User: An exposed leucine on a beta strand lies at the heart of this site on a DUF306 domain-containing protein from Alphaproteobacteria. How does my 75-residue minibinder engage it?

Target: MISSVRMVGITAMFYISGCAGVPRSTEPLVGAWIVEDIAGRGIIDYSRIELVLEYDEQLSGSTGCNLLLGRYRVDGSAMTIDVAMTTRKVCPEALMYQERVFLGAIESIDSYRFDPTGALVLQDGNQPWVLAQSHKRRP

Starting binder: GRRRRYVTFRLRMNERVAEAFIRYLRRLPAEEYYALKNPRVFRRILRSFRREYPIDPREFSDGPIEFKFAARRRR

The predicted pose of the binder on its target:
Amino acid sequence: MISSVRMVGITAMFYISGCAGVPRSTEPLVGAWIVEDIAGRGIIDYSRIELVLEYDEQLSGSTGCNLLLGRYRVDGSAMTIDVAMTTRKVCPEALMYQERVFLGAIESIDSYRFDPTGALVLQDGNQPWVLAQSHKRRP
Amino acid sequence: GRRRRYVTFRLRMNERVAEAFIRYLRRLPAEEYYALKNPRVFRRILRSFRREYPIDPREFSDGPIEFKFAARRRR
């Protein structure tokens, strides 16, 4: 009789100790987002529209002409943006129109999602208003 | 959306100084941005900025830099 020794493979998973606290609901949104589309319109080539979202619901950015500050709120997929302040520099009329459309769009949204490429889609019901790509910013 | 009320302050500063002022304002909690529409609060914060950001007075040129503040939305 040959004695059989079976080693049961105990999966010694060295658990990564997550000492971090519970993630905020804002966490997937945190970062810099470069806007590529507003209401089905592209962005004027020489302009740059940006939203920077922070963990503490602070929002800042650029309209392509003016700077903005505000806040956002997130609950699940529900999201609102409130722009508290902008600068009011005068730019060429095309940029002023783009700014008006952008500010109207972000203040009209009620939700967000990520598309399959990881782009941020800000939407009003089923109407997508803003498409933005993540951008890593250097301090 | 609904028509919003705005308060506008017109400042003599160039764009570089305006960007620095915006960076200064980012140090405030977001809800405090709404207090800036009060002229006394805005002027107090601007004075604090000028003390902390040593700028050549000539950089406060006749630029048409205006700061527009929205009333907080009711939700």
């Amino acid at each position: 009789m040959i004695s059989s020794v079976r080693m049961v493979g105990i999966t010694a998973m060295f658990y990564i100790s997550g000492c971090a606290g519970v993630p905020r609901s804002t966490e997937p949104l945190v970062g810099a987002w470069i806007v590529e589309d507003i209401a089905g319109r592209g962005i004027i080539d020489y302009s740059r529209i940006e939203l920077v979202l922070e963990y503490d619901e602070q929002l800042s950015g650029s309209t392509g002409c003016n700077l903005l500050l505000g806040r956002y709120r997130v609950d699940g997929s529900a999201m609102t943006i409130d722009v508290a302040m902008t600068t009011r520099k005068v730019c060429p009329e095309a940029l002023m129109y783009q700014e008006r459309v952008f500010l109207g769009a972000i203040e009209s949204i009620d939700s967000y999602r990520f598309d399959p490429t990881g782009a941020l889609v800000l939407q009003d019901g089923n109407q997508p208003w803003v498409l933005a790509q993540s951008h890593k910013r250097r301090p | 959306g609904r028509r919003r009320r705005y308060v506008t302050f017109r400042l003599r500063m160039n764009e570089r100084v305006a960007e620095a002022f915006i960076r200064y304002l980012r140090r405030l909690p977001a809800e405090e941005y709404y207090a800036l529409k009060n002229p006394r609060v805005f002027r107090r914060i601007l004075r604090s900025f000028r003390r902390e950001y040593p700028i050549d007075p000539r950089e406060f040129s006749d630029g048409p830099i205006e700061f527009k503040f929205a009333a907080r939305r009711r939700r």

Advisor: The binder's two helices cover that leucine, target Leu69, and its neighbours, while its second strand pairs with the target backbone at Ala84, Thr86 and Arg88. All structures and outcomes here are computed predictions, with nothing measured.

User: Call the best design so far the parent. What happens to binding when we change its tyrosine 33 to alanine?

Advisor: Binding probably deteriorates. This second-helix tyrosine hydrogen-bonds to target Gln58 and lies against Leu69, Gly70 and Ala84. Alanine presumably leaves that patch uncovered, and the mutant cannot be placed reliably.

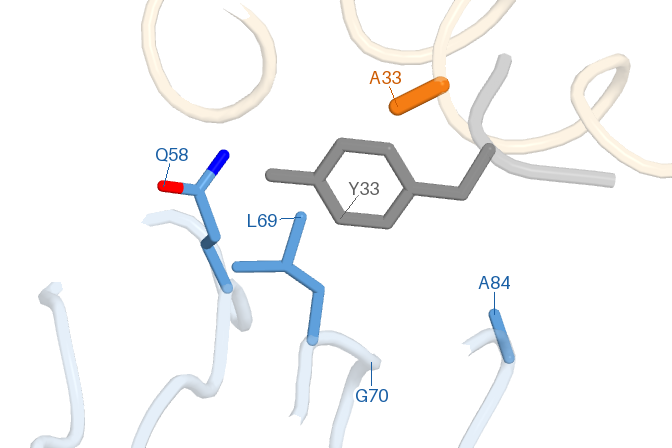
Tyrosine 33 to alanine, with the old side chain gray, the new one orange, and target Gln58, Leu69, Gly70 and Ala84 blue. Here and below, any dashes link polar atoms that lie close in one sampled model; the text follows the consensus of the predictions, so the two can differ.

User: Is the tyrosine 34 to arginine mutant a stronger binder?

Advisor: No, it's predicted to be weaker. Tyr34, on the same helix, touches target Arg71 and Ala84 and hydrogen-bonds to Asp82. The mutant's placement is uncertain, but a positive charge beside Arg71 may be unwelcome.

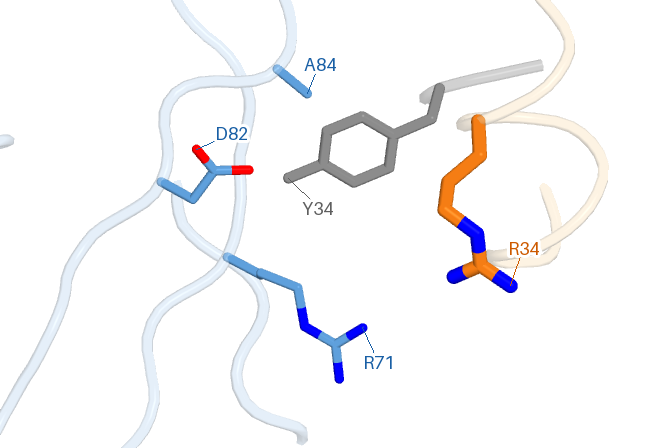
Tyrosine 34 to arginine, with target Arg71, Asp82 and Ala84.

User: What's the likely effect of arginine 73 to lysine?

Advisor: Likely no real change. This loop arginine hydrogen-bonds to the backbone of target Glu107, whereas lysine only grazes Asp82. Keeping a positive charge near these acidic residues may suffice.

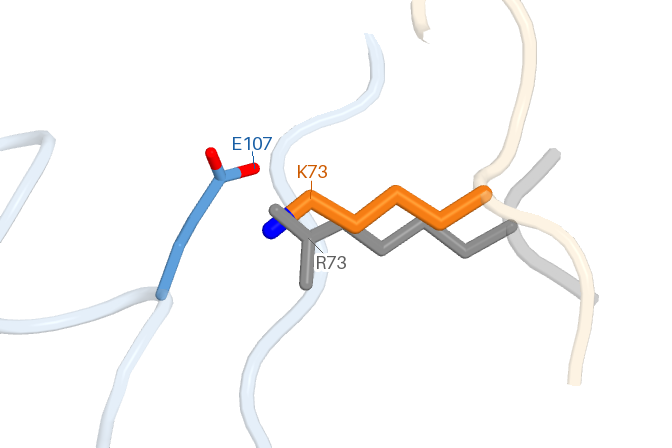
Arginine 73 to lysine, with target Glu107.

User: How would you categorise tyrosine 33 to glutamine?

Advisor: Strongly affinity-reducing, by prediction, with no dependable bound arrangement. Glutamine could in principle hydrogen-bond to target Gln58, so the missing ring over Leu69 and Ala84 seems the likelier problem.

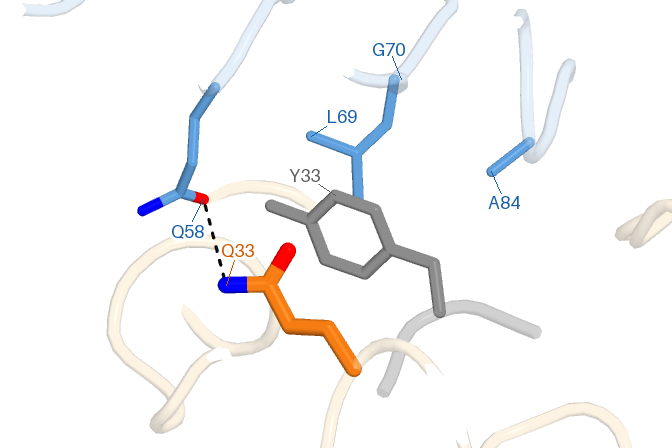
Tyrosine 33 to glutamine, with target Gln58, Leu69, Gly70 and Ala84.

User: Would the binder bind better or worse after leucine 25 to phenylalanine?

Advisor: Much worse, the prediction suggests. Leu25, in the first helix, rests on target Leu69. Phenylalanine is also hydrophobic but may be too bulky here, and the mutant finds no convincing fit.

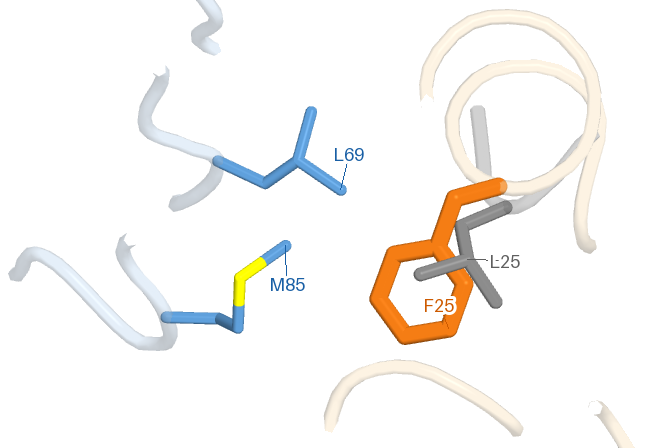
Leucine 25 to phenylalanine, with target Leu69 and Met85.

User: Is the glutamate 66 to leucine version a better binder than the parent?

Advisor: No, they're predicted to be on par. This strand position stops packing against target Arg88 but keeps their backbone hydrogen bond. Elsewhere, binder Arg26 gains a salt bridge to target Glu54, while binder Arg73 loses its bond to Glu107.

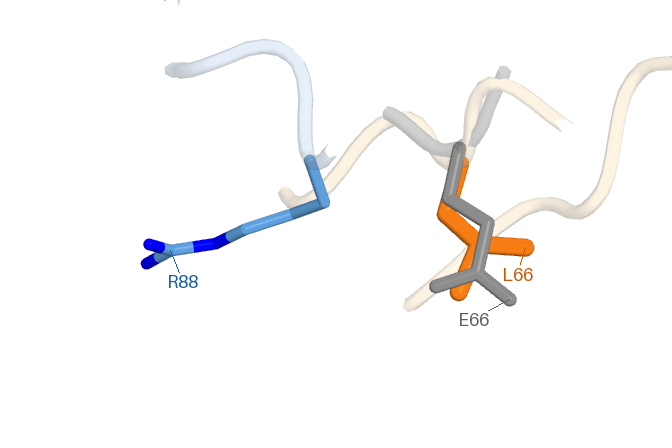
Glutamate 66 to leucine, with target Arg88.

User: What happens to binding with lysine 68 to arginine?

Advisor: Binding probably improves greatly, and this mutant becomes the parent. Both strand residues bond to the backbone of target Thr86 and lie against Arg88. Arginines can stack despite their like charges, which might help here. Binder Arg73 also trades its bond to target Glu107's backbone for a salt bridge with Asp82, and some first-helix packing is lost, so the cause is uncertain.

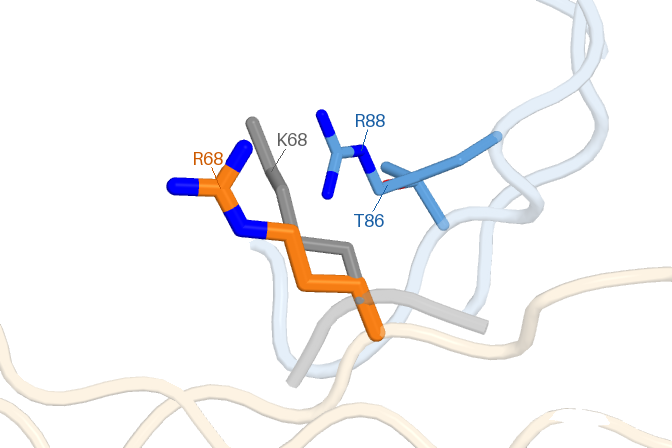
Lysine 68 to arginine, with target Thr86 and Arg88.

User: Is the alanine 30 to valine mutant a stronger binder?

Advisor: No, it should bind about as well, so alanine stays. Either side chain touches target Gln58 and Arg71 from the second helix, and the extra bulk seems merely to reshuffle other contacts.

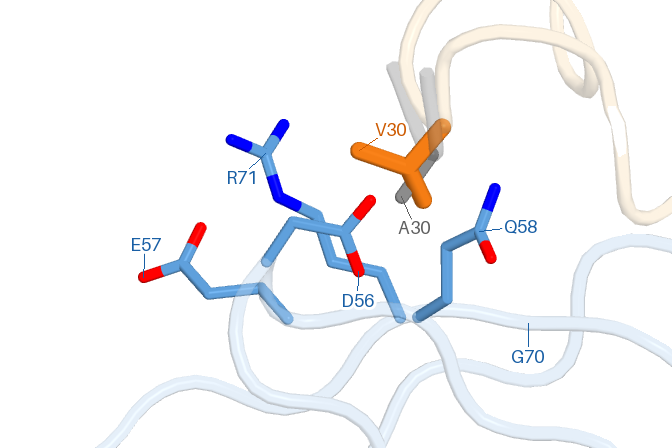
Alanine 30 to valine, with target residues including Gln58 and Arg71.

User: What's the likely effect of isoleucine 22 to phenylalanine?

Advisor: Likely little change. Ile22, in the first helix, covers target Leu67, Leu69 and Met85. The ring also reaches target Leu68, but binder Leu25 loses contact with Leu69, perhaps cancelling any gain.

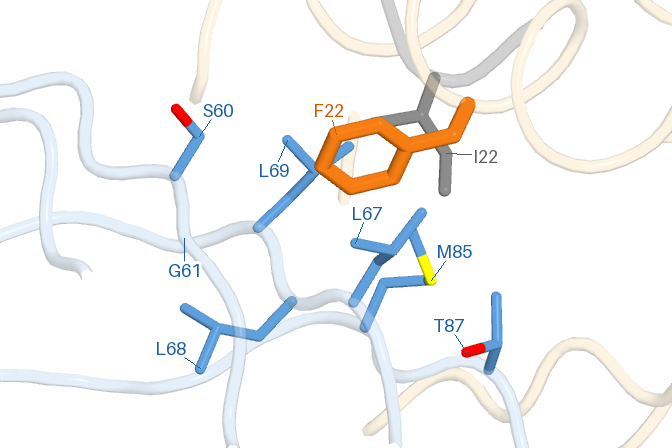
Isoleucine 22 to phenylalanine, with target residues including Leu67, Leu68, Leu69 and Met85.

User: How would you categorise glutamate 66 to threonine?

Advisor: Sharply affinity-reducing, as modelled. In this parent, Glu66 forms a salt bridge with target Arg88. Threonine keeps the backbone bond but loses the bridge, and the binder shifts. Leucine is tolerated alongside Lys68, so either the charge matters more with Arg68 present or threonine itself fits poorly.

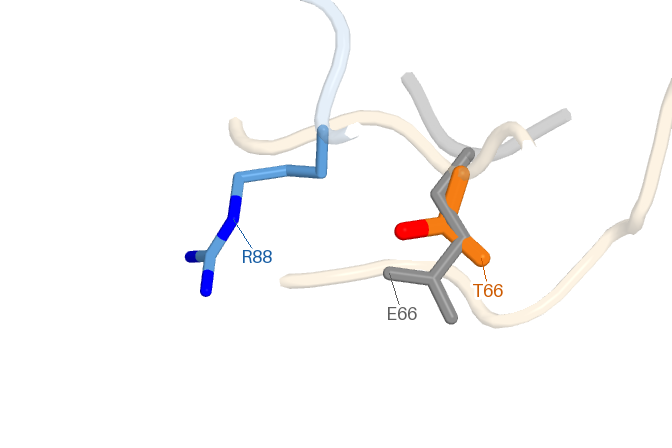
Glutamate 66 to threonine, with target Arg88.

User: Would binding be better or worse after arginine 72 to tyrosine?

Advisor: Far worse, according to the prediction. This loop arginine sits near target Arg71, while tyrosine makes no lasting contact. Binder Ala70 loses its packing on target Ala84, but other contacts appear and a repulsion goes, so the contacts don't explain the drop.

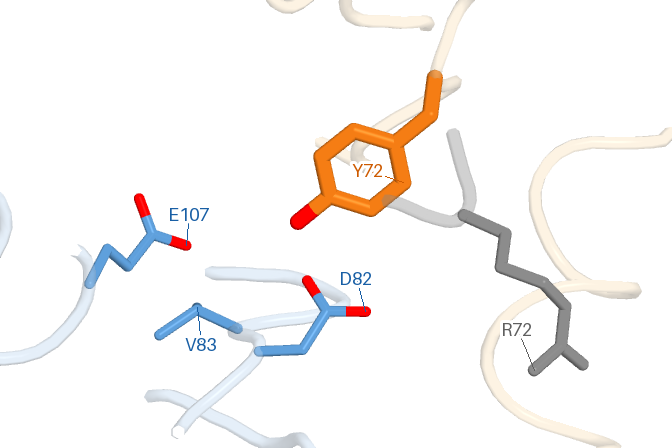
Arginine 72 to tyrosine, with target Asp82, Val83 and Glu107.

User: Is the arginine 27 to asparagine version better than the parent?

Advisor: No, it's expected to be a much poorer binder. Arg27 only brushes target Gln58, and asparagine has no steady partner, which explains little. Asparagine's low helix propensity might unsettle the end of the first helix.

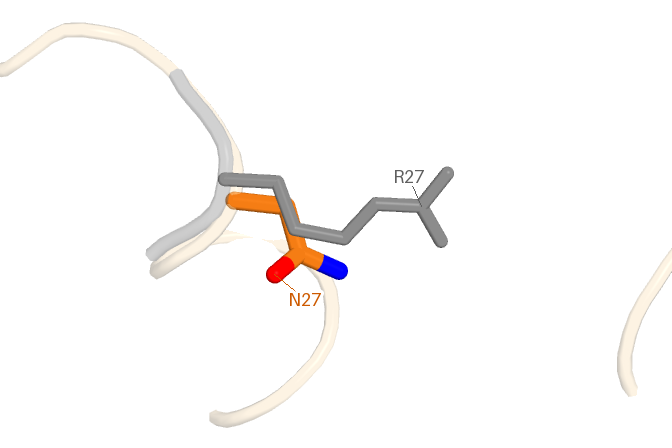
Arginine 27 to asparagine, with no target residue near enough to draw.

User: What happens to binding with phenylalanine 67 to glutamine?

Advisor: It probably deteriorates badly. Phe67 extends from the pairing strand onto target Met85 and Thr87. A polar amide is presumably a poor cover for methionine, and no trustworthy complex emerges.

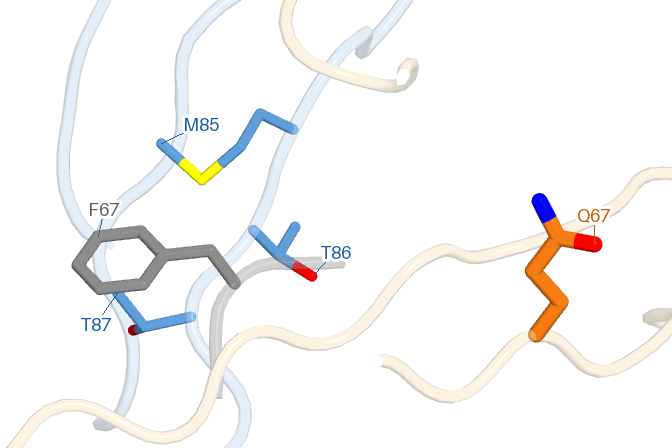
Phenylalanine 67 to glutamine, with target Met85, Thr86 and Thr87.

User: Is the leucine 25 to glycine mutant a stronger binder?

Advisor: No, it's predicted to be far weaker, with its position unresolved. Glycine removes the side chain touching target Leu69 and may loosen the helix. Since phenylalanine also fares badly, leucine's size and shape seem to matter.

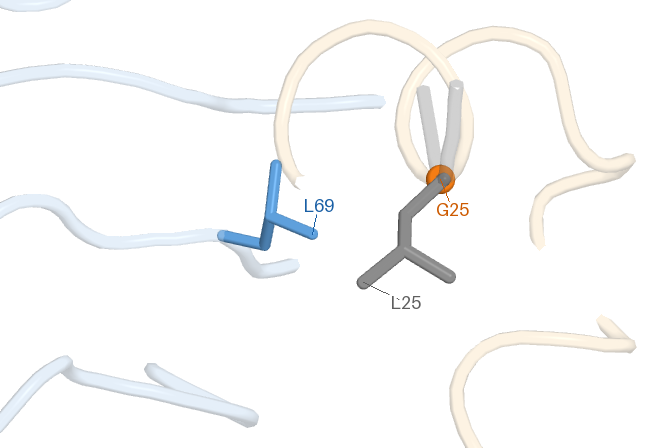
Leucine 25 to glycine, with target Leu69.

User: What's the likely effect of arginine 73 to tyrosine?

Advisor: Likely a large loss in binding. In this parent, Arg73 forms salt bridges with target Asp82 and Glu107, and tyrosine holds on to neither. Given lysine's tolerance, positive charge is probably what counts.

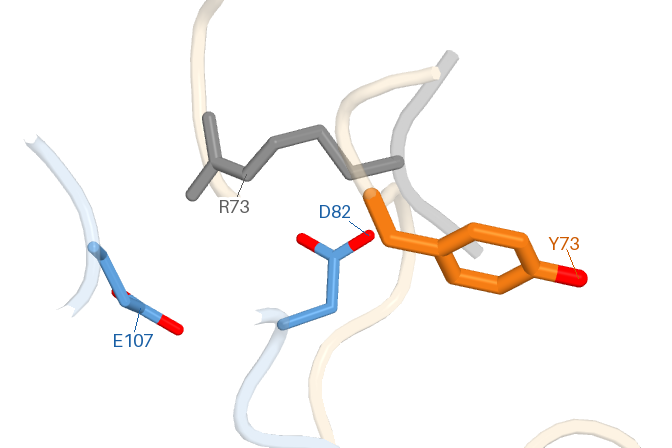
Arginine 73 to tyrosine, with target Asp82 and Glu107.

User: How would you categorise leucine 28 to asparagine?

Advisor: Heavily affinity-reducing, as computed. Either loop residue bonds to target Gln58 through its backbone. Farther away, binder Ala70 loses packing on target Ala84, and binder Arg73 swaps its Glu107 salt bridge for a backbone bond. Leucine may therefore help indirectly, by supporting the binder's shape.

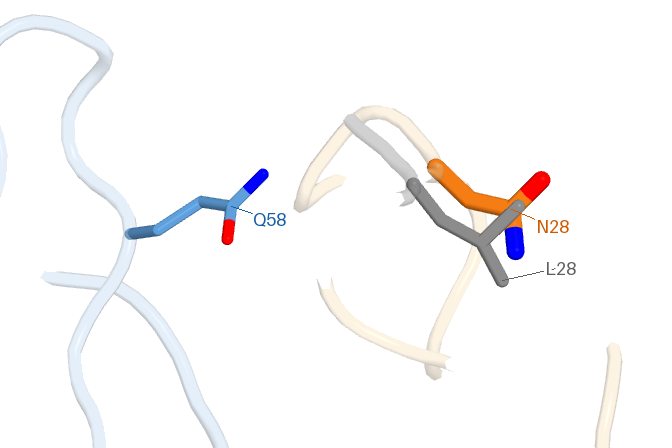
Leucine 28 to asparagine, with target Gln58.

User: Would the binder bind better or worse after isoleucine 22 to valine?

Advisor: Better, by prediction, and the substitution is carried forward. Valine is a carbon smaller yet still touches target Leu67, Leu69 and Met85. Binder Glu15 regains packing on target Lys89, while binder Arg26 loses its bond to Gln58 and Phe67 its contact with Met85. The helix may seat more comfortably, though phenylalanine's tolerance argues against simple crowding.

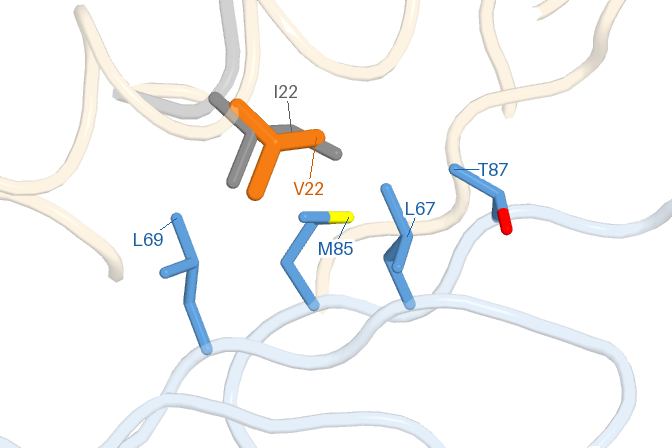
Isoleucine 22 to valine, with target Leu67, Leu69, Met85 and Thr87.

User: Is the tyrosine 33 to serine version better than the parent?

Advisor: No, it's modelled as a far poorer binder, with no clear docking position. Serine keeps a hydroxyl but is probably too short to reach target Gln58 or cover Leu69, Gly70 and Ala84. Like alanine and glutamine, it lacks the ring.

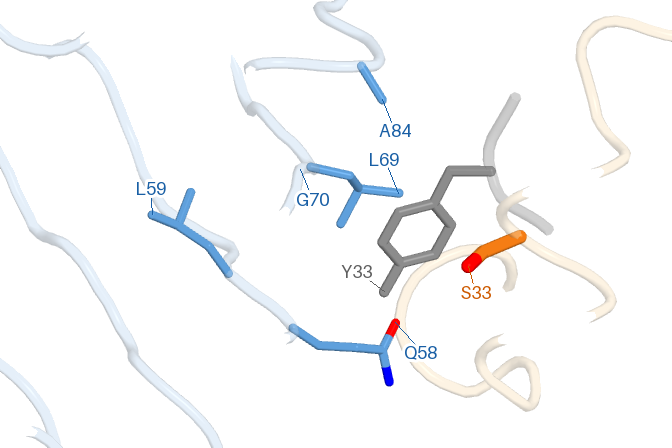
Tyrosine 33 to serine, with target Gln58, Leu59, Leu69, Gly70 and Ala84.

User: Which design comes out best overall?

Advisor: The one combining lysine 68 to arginine with isoleucine 22 to valine. It is predicted to bind far better than the start, and its interface is modelled with confidence.

Final binder: GRRRRYVTFRLRMNERVAEAFVRYLRRLPAEEYYALKNPRVFRRILRSFRREYPIDPREFSDGPIEFRFAARRRR

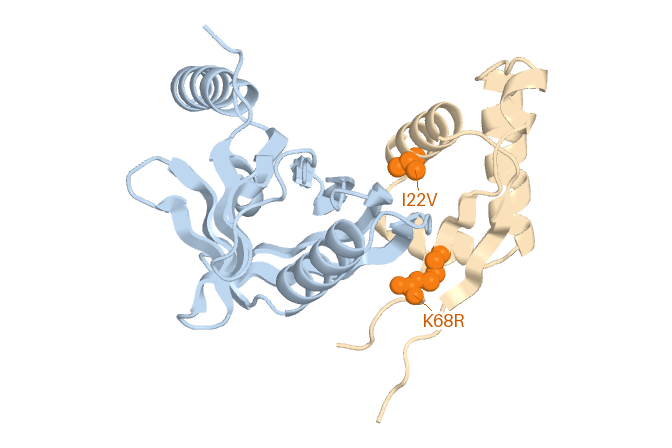
The final complex, with the target pale blue, the binder pale orange and the side chains that differ from the start as orange spheres.

User: So what does this target want from a binder?

Advisor: The predictions favor hydrophobic cover for target Leu67, Leu69 and Met85. On the binder, that means valine at 22, leucine at 25 and phenylalanine at 67, flanked by Tyr33 and Tyr34, which combine ring packing with hydrogen bonds to target Gln58 and Asp82.

They also favor a strand paired along target Ala84 to Arg88, carrying Arg68 with Glu66 nearby, and a positive residue at binder position 73 facing target Asp82 and Glu107.

The changes they discourage are removing those aromatic rings, making Leu25 much larger or smaller, and putting threonine at 66 or tyrosine at 73. Binder Arg27, Leu28 and Arg72 are also best kept, since the replacements tried carry large predicted costs even though these side chains offer little direct grip on the target.